# Shaping a minibinder against coiled-coil domain-containing protein 58

A positively charged arginine sits among oily leucine and valine side chains, a helical turn from an aspartate, on coiled-coil domain-containing protein 58 from Spizellomyces. This surface is the target of a 74-residue minibinder.

Target sequence: MMDPTVNPAVCEDFSLFKRVLKDLRTLDDNVVPRLNALTTRSVDLNKSCRAFYEQLDESYRHRERLISKCKHLTDERIATKRKQLEEQPNDIDLKLSIQADEAKARAINAEFTVEEILRERTSEVFKARCWGTLVSEDFWKVLR

Starting binder: MSDFVERLKKALRESAGEGDISAVLDAFREAISEASEDELSPDDAEDLYFKFAIFAITGDKEAVYEALDELEDR

Backbone model:
């Protein structure tokens, strides 16, 4: 499926990619204090839990789209450079450029594993604090 | 509050036609870090960081403007 909502400029600057992804992950990073505050302050816990679930859903969709798009663009760039290398097999600068892109691709793939770890932890905390809000098991699965 | 919000709105408008997204995000983070807790609560700052991340990905300014308008209305 085409993903028209991801600005490729974020994928071209790996530092920016990581910074944006970190900011989107703050919901998971802070899940314990956030949900503790809801259970302490909430007038209607079920409403607050559903609102938090909707925030997680929005964050997860953007994170998956971002990681998938940047992986796709990087894989395409590697494929293009490999074809160019077939025509100029002694181009050292091209070889080094491919190696750098392959390292970036591995780093991007590792972010899917981080997503899995974060969702496992978040699901445990959410189920304990928001037990009245039922969420599909598929919601917590990362799509690669 | 209104001075802080106006700085962010100005930065957001200026990014529309030009500018490096990284530089715009740095300006946002600096403005947020300089705000006192009376101007911007930690929870509101976290929400702004989240909205700015979505803006960086999508270019969608509407959610950012809505969040800033809500802050001004308080």
């Amino acid at each position: 499926m085409m993903d028209p909502t991801v600005n490729p400029a974020v994928c071209e600057d790996f530092s920016l990619f990581k910074r944006v992804l970190k900011d989107l992950r703050t919901l998971d990073d802070n899940v314990v204090p956030r949900l503790n505050a809801l259970t302490t302050r909430s007038v209607d816990l079920n409403k607050s839990c559903r609102a938090f679930y909707e925030q997680l859903d929005e964050s997860y969709r953007h994170r998956e789209r971002l990681i998938s798009k940047c992986k796709h663009l990087t894989d395409e760039r590697i494929a293009t450079k490999r074809k160019q290398l077939e025509e100029q097999p002694n181009d050292i600068d091209l070889k080094l450029s491919i190696q750098a892109d392959e390292a970036k691709a591995r780093a991007i793939n590792a972010e899917f594993t981080v997503e899995e770890i974060l969702r496992e932890r978040t699901s445990e905390v959410f189920k304990a604090r928001c037990w009245g809000t039922l969420v599909s098991e598929d919601f917590w699965k990362v799509l690669r | 509050m209104s001075d802080f919000v106006e700085r962010l709105k100005k930065a957001l408008r200026e990014s529309a036609g030009e500018g490096d997204i990284s530089a715009v995000l740095d300006a946002f983070r600096e403005a947020i870090s300089e705000a006192s807790e009376d101007e911007l609560s930690p929870d509101d700052a976290e929400d702004l960081y989240f909205k700015f991340a979505i803006f960086a990905i999508t270019g969608d300014k509407e959610a950012v403007y809505e969040a800033l308008d809500e802050l001004e209305d308080r």

Every structure and binding effect here is computed, not measured. Each round makes substitutions in the binder and compares the result with the working design, the best so far.

## Round 1: Glu46Asp and Phe50Tyr

Briefly, what do Glu46Asp and Phe50Tyr do to predicted binding? They impair it severely.

On the binder's third helix, Glu46 touches target Thr26, hydrogen-bonds to Asn30 and forms a salt bridge with Arg34, while Phe50 lies against target Leu24 and Ser59. Aspartate shortens the acid's reach and tyrosine adds a hydroxyl. The variant has no reliable pose, and neither change can be blamed alone.

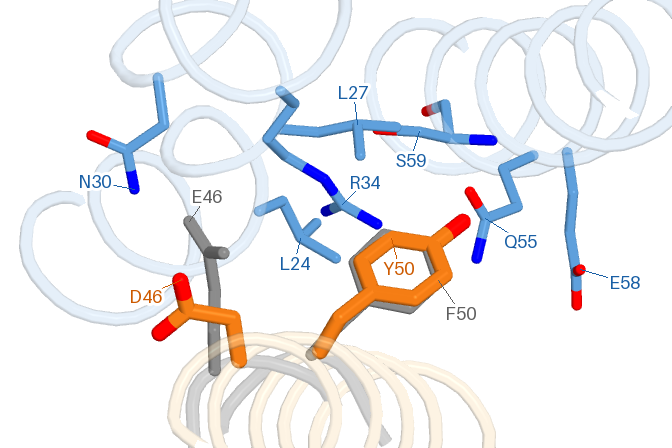
Phe50Tyr and Glu46Asp near target Leu24, Asn30, Arg34 and Ser59, with old side chains gray, new ones orange and target residues blue. In every panel, a dashed line is a polar contact in that particular model; the description keeps to bonds found in a majority of the models.

## Round 2: Phe50Val and Ile57Thr

Is predicted binding impaired by Phe50Val with Ile57Thr? Yes, greatly.

Binder Ile57, further along the third helix, nestles against target Val6, Val20 and Leu66, and its backbone hydrogen-bonds to that of Asn7. Threonine is more polar, and valine at 50 is much smaller than phenylalanine. Losing nonpolar surface in both places may explain why no convincing complex emerges.

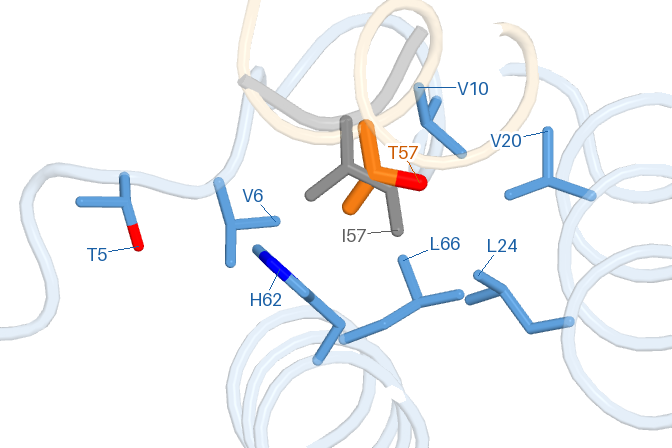
Ile57Thr, laid onto the earlier pose, near target Val6, Val20 and Leu66.

## Round 3: Ile21Arg and Tyr49Gln

Compared with the working design, does the Ile21Arg, Tyr49Gln version have improved predicted binding? No, it declines sharply.

Ile21, on the binder's second helix, rests on target Leu16; Tyr49, on the third, only grazes target Asp23. The variant cannot be placed with confidence. A charge beside the leucine is a plausible cause, though the substitutions are not separated.

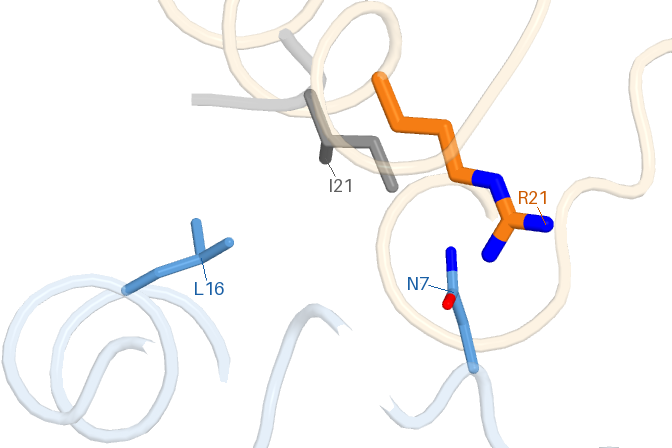
Ile21Arg, laid onto the earlier pose, near target Asn7 and Leu16.

## Round 4: Tyr49Arg

Is the Tyr49Arg variant a weaker or stronger partner for the target? Stronger, the prediction says.

Where tyrosine skims target Asp23, arginine settles against it. No salt bridge appears, but a flexible, positive side chain plausibly suits this acidic neighbor. Binder Glu18 also gains contact with target Asn7. Arg49 enters the working design.

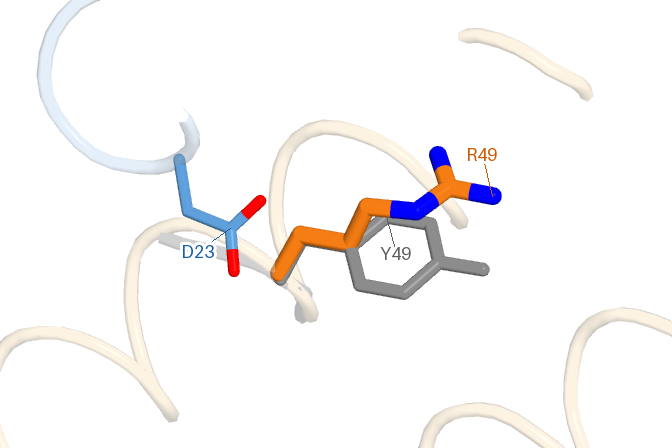
Tyr49Arg beside target Asp23.

## Round 5: Glu46Ile, Phe50Ser and Ala53Leu

Do Glu46Ile, Phe50Ser and Ala53Leu improve predicted binding, or are they a liability? Together they are a major liability.

Isoleucine cannot make Glu46's polar bonds, and serine lacks the ring that covers target Leu24, Leu27 and Ser59. Leucine may crowd the spot where binder Ala53 meets target Val20 and Leu24. With no trustworthy pose, each remains a suspect.

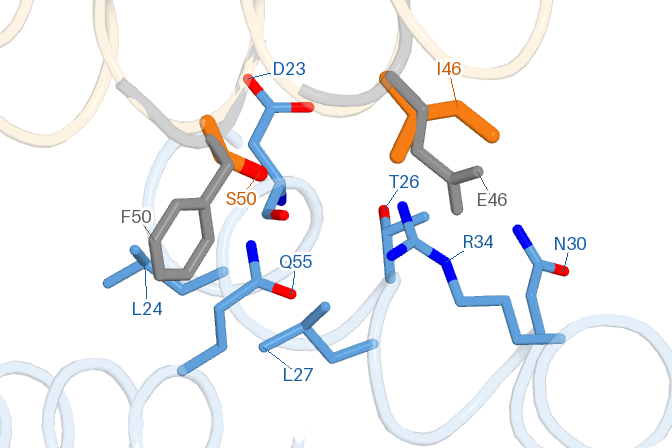
Glu46Ile and Phe50Ser, laid onto the earlier pose, near target Leu24, Thr26, Asn30 and Arg34.

## Round 6: Ile57Ser

In short, how does Ile57Ser affect predicted binding? It impairs it.

Serine keeps the backbone hydrogen bond to target Asn7 but gives up isoleucine's packing against Val6, Val20, His62 and Leu66. Other contacts shift both ways. The likeliest lesson is that this largely nonpolar patch needs a side chain to fill it.

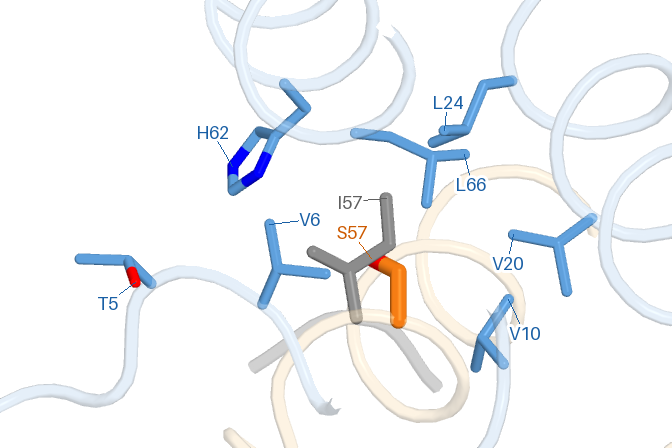
Ile57Ser amid target Val6, Val20, His62 and Leu66.

## Round 7: Asp47Met

Is predicted binding impaired by Asp47Met? No, it is about preserved.

Asp47, on the binder's third helix, forms a salt bridge with target Arg34, whereas methionine finds no lasting contact. The bridge seems dispensable, perhaps because water competes for such charges. With nothing gained, Asp47 stays.

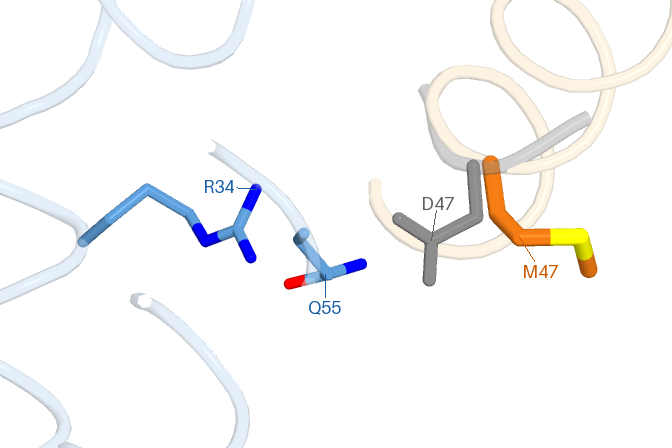
Asp47Met near target Arg34 and Gln55.

## Round 8: Arg29Glu, Glu46Asn and Phe50Tyr

Against the working design, do Arg29Glu, Glu46Asn and Phe50Tyr bring better binding? Yes, predicted binding improves.

Tyr50 keeps the ring's contacts with target Leu24 and Ser59, leaves Leu27, leans on Glu58, and hydrogen-bonds to Glu58 and the Ser59 backbone. Asn46 retains only the contact with target Thr26. On the binder's second helix, Glu29 escapes the like charge of target Arg19 but trades a salt bridge with Asp23 for a possible repulsion.

Tyrosine's new bonds are an attractive explanation, yet it also features in round 1's setback, so context appears to matter and credit belongs to the group. All three carry forward.

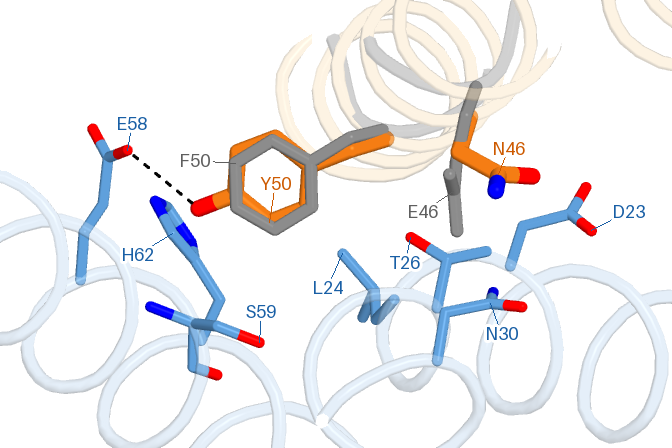
Phe50Tyr and Glu46Asn near target Leu24, Thr26, Glu58 and Ser59.

## Round 9: Ile21Leu and Ala56Val

Is the Ile21Leu, Ala56Val variant a weaker or stronger partner? Stronger, it appears from the model.

Binder Ile21 by now only brushes target Asn7, whereas leucine reaches Leu16. On the third helix, Ala56 has glancing contacts with target Asn7, Val10 and Val20, and the larger valine sits firmly on Val20. Both probably improve the nonpolar fit, though their shares are unknown. Both join the working design.

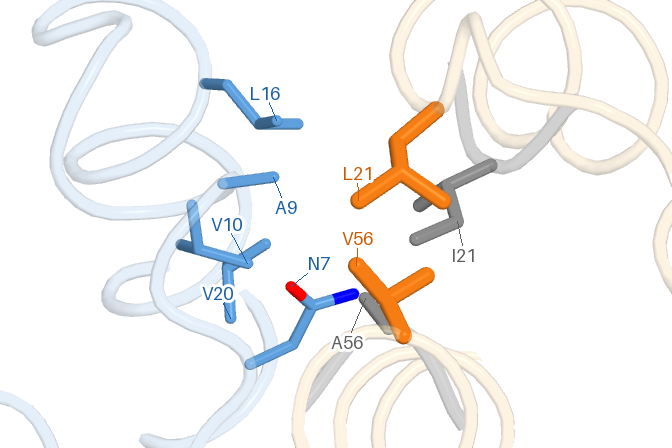
Ile21Leu and Ala56Val near target Asn7, Val10, Leu16 and Val20.

## Round 10: Asp26Ser and Ile57Ser

Do Asp26Ser and Ile57Ser help predicted binding, or are they a liability? They are a liability.

On the binder's second helix, Ser26 reduces a salt bridge with target Arg19 to a hydrogen bond. Ser57 hydrogen-bonds to target His62 but drops the packing Ile57 now makes on Val10. Binder Tyr50 also loses hold of target Glu58. The cost of Asp26Ser itself cannot be separated out.

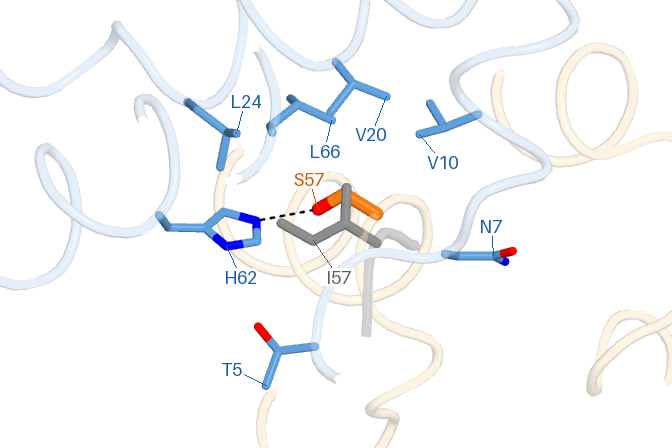
Ile57Ser near target Asn7, Val10 and His62.

## Round 11: Ile57Ser

Briefly, what does Ile57Ser alone do to predicted binding in this working design? It impairs it.

Serine again keeps the backbone bond to target Asn7 and swaps Val10 packing for a hydrogen bond to His62. Binder Tyr50 loses its hydrogen bonds to target Glu58 and Ser59, suggesting that Ile57 helps seat the whole helix. This substitution suffices for a decline without Asp26Ser.

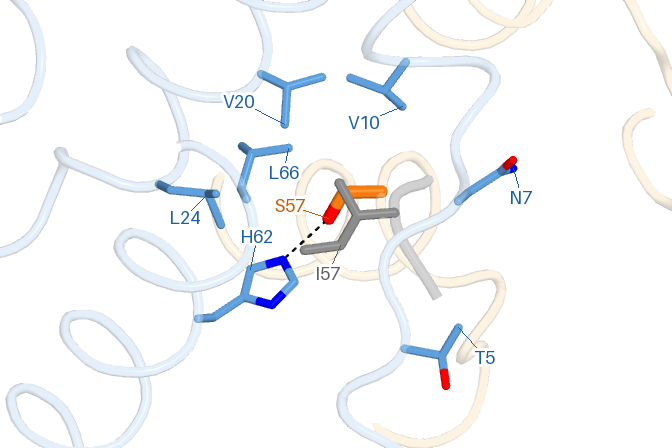
Ile57Ser among target Asn7, Val10, Val20 and His62.

## Round 12: Leu25Tyr

Is predicted binding impaired by Leu25Tyr? No, it holds roughly level.

Leu25, on the binder's second helix, lies against target Arg19. Tyrosine spreads onto Leu16, Val20 and Asp23 too, and hydrogen-bonds to Asp23, while binder Glu29 comes near that same acid. The contacts do not clearly explain why the broader footprint earns nothing. Leu25 remains.

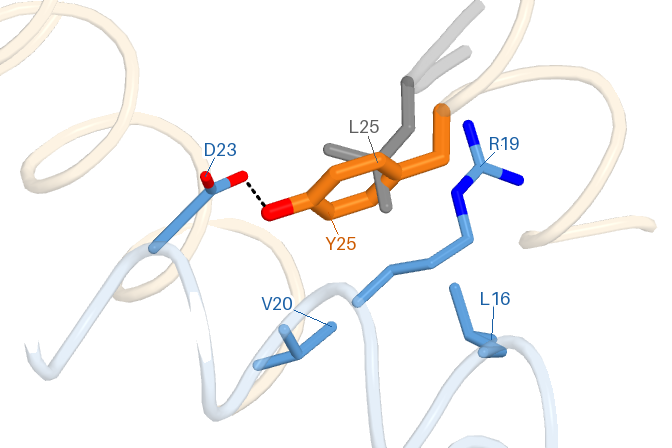
Leu25Tyr against target Leu16, Arg19, Val20 and Asp23.

## Round 13: Leu21Val and Arg49Glu

Next to the working design, has the Leu21Val, Arg49Glu version improved? No, predicted binding declines.

Valine still touches target Leu16, with a shorter side chain. Glu49 puts a negative charge by target Asp23, where arginine rests, and binder Glu29 approaches it too. Repulsion is a reasonable inference, but valine may contribute, as may binder Asn46 parting from target Thr26.

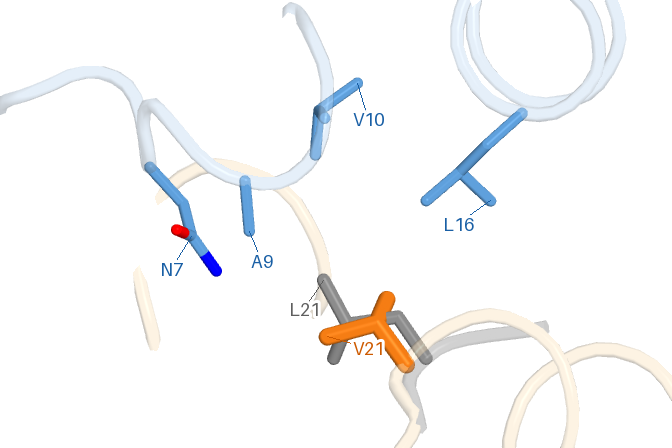
Leu21Val near target Asn7, Val10 and Leu16.

## Round 14: Leu25Phe and Asp43Lys

Is the Leu25Phe, Asp43Lys variant a weaker or stronger partner? Apparently neither, by prediction.

Phenylalanine extends the binder's contact from target Arg19 to Leu16 and Val20. Binder Asp43 touches target Arg34, and lysine brings a like charge there instead. The effects might cancel, or both might be small, as tyrosine's neutral result at 25 suggests. Neither is kept.

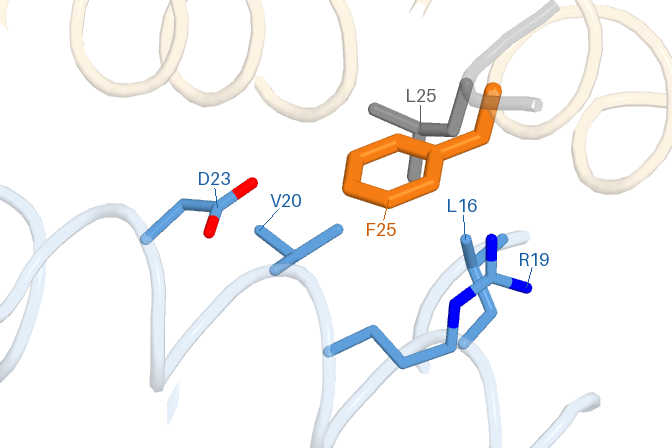
Leu25Phe against target Leu16, Arg19 and Val20.

## Round 15: Leu21Glu

Does Leu21Glu improve predicted binding, or is it a liability? It is a liability.

Glutamate hydrogen-bonds to target Asn7 but abandons leucine's contact with Leu16. As at binder position 57, a new polar bond seems poor compensation for lost nonpolar packing.

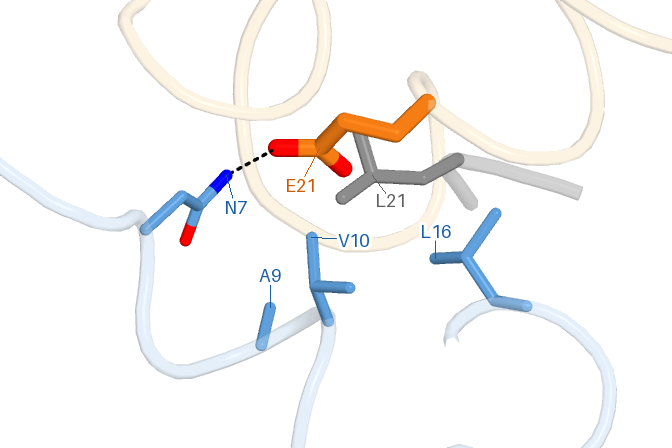
Leu21Glu near target Asn7 and Leu16.

## Round 16: Asp43Leu

What does Asp43Leu do to predicted binding? It has no clear effect.

The contact moves from target Arg34 to Asn30. Binder Asn46 gains a hydrogen bond to Asn30, while Tyr50 loses packing on target Glu58. Position 43 appears tolerant, and its aspartate stays.

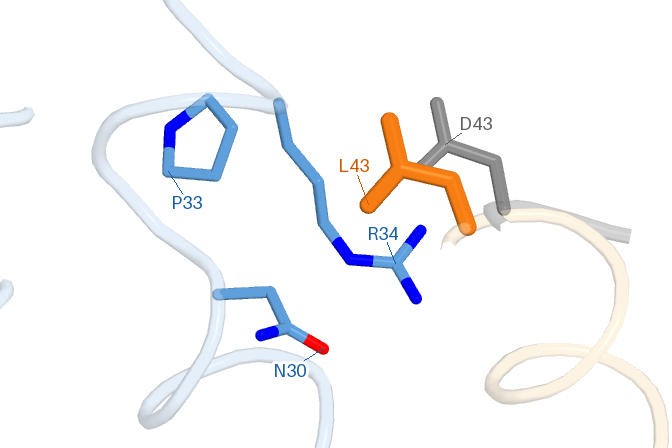
Asp43Leu near target Asn30, Pro33 and Arg34.

## Round 17: Leu21Val and Arg49Tyr

Is predicted binding impaired by Leu21Val with Arg49Tyr? Yes, it is.

Val21 still meets target Leu16 and Tyr49 meets Asp23, but binder Asn46 leaves target Thr26 and Glu29 nears Asp23. Losing the positive charge at 49 would fit rounds 4 and 13. Valine is never tried alone, so its part stays uncertain.

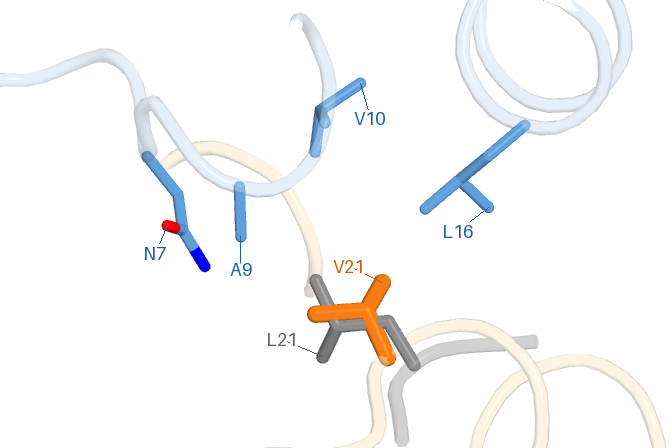
Leu21Val beside target Ala9, Val10 and Leu16.

## What the target wants

The best design is that of round 9, carrying Ile21Leu, Arg29Glu, Glu46Asn, Tyr49Arg, Phe50Tyr and Ala56Val. It is predicted to bind far better than the start, with a confidently modelled interface.

Final binder: MSDFVERLKKALRESAGEGDLSAVLDAFEEAISEASEDELSPDDANDLRYKFAIFVITGDKEAVYEALDELEDR

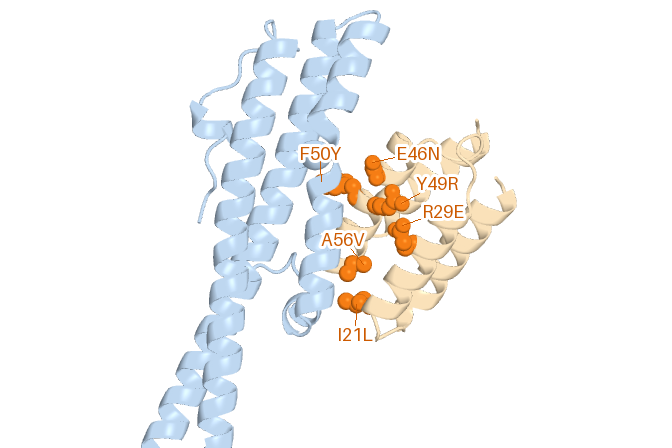
The final complex, with the target pale blue, the binder pale orange and side chains that differ from the start as orange spheres.

The predictions favor a nonpolar core: binder Leu21 on target Leu16, Val56 on Val20, Ile57 on Val10, and Ala53 and Ile54 on Leu24. They favor an aromatic ring at binder position 50, where tyrosine can also bond to target Glu58 and Ser59, and arginine at 49 beside target Asp23. The support for Arg49, Ile57 and a nonpolar residue at 21 includes single substitutions; Tyr50 and Val56 improve the design only in company.

Binder Asp26 pairs with target Arg19 and Asn46 touches target Thr26, though neither is tested alone. Positions 25, 43 and 47 look forgiving, and extra contacts there bring no predicted gain. The predictions argue against serine at 57 and glutamate at 21 and, less directly, against arginine at 21, small residues at 50 and an acid at 49. Above all, they discourage trading nonpolar packing for a hydrogen bond.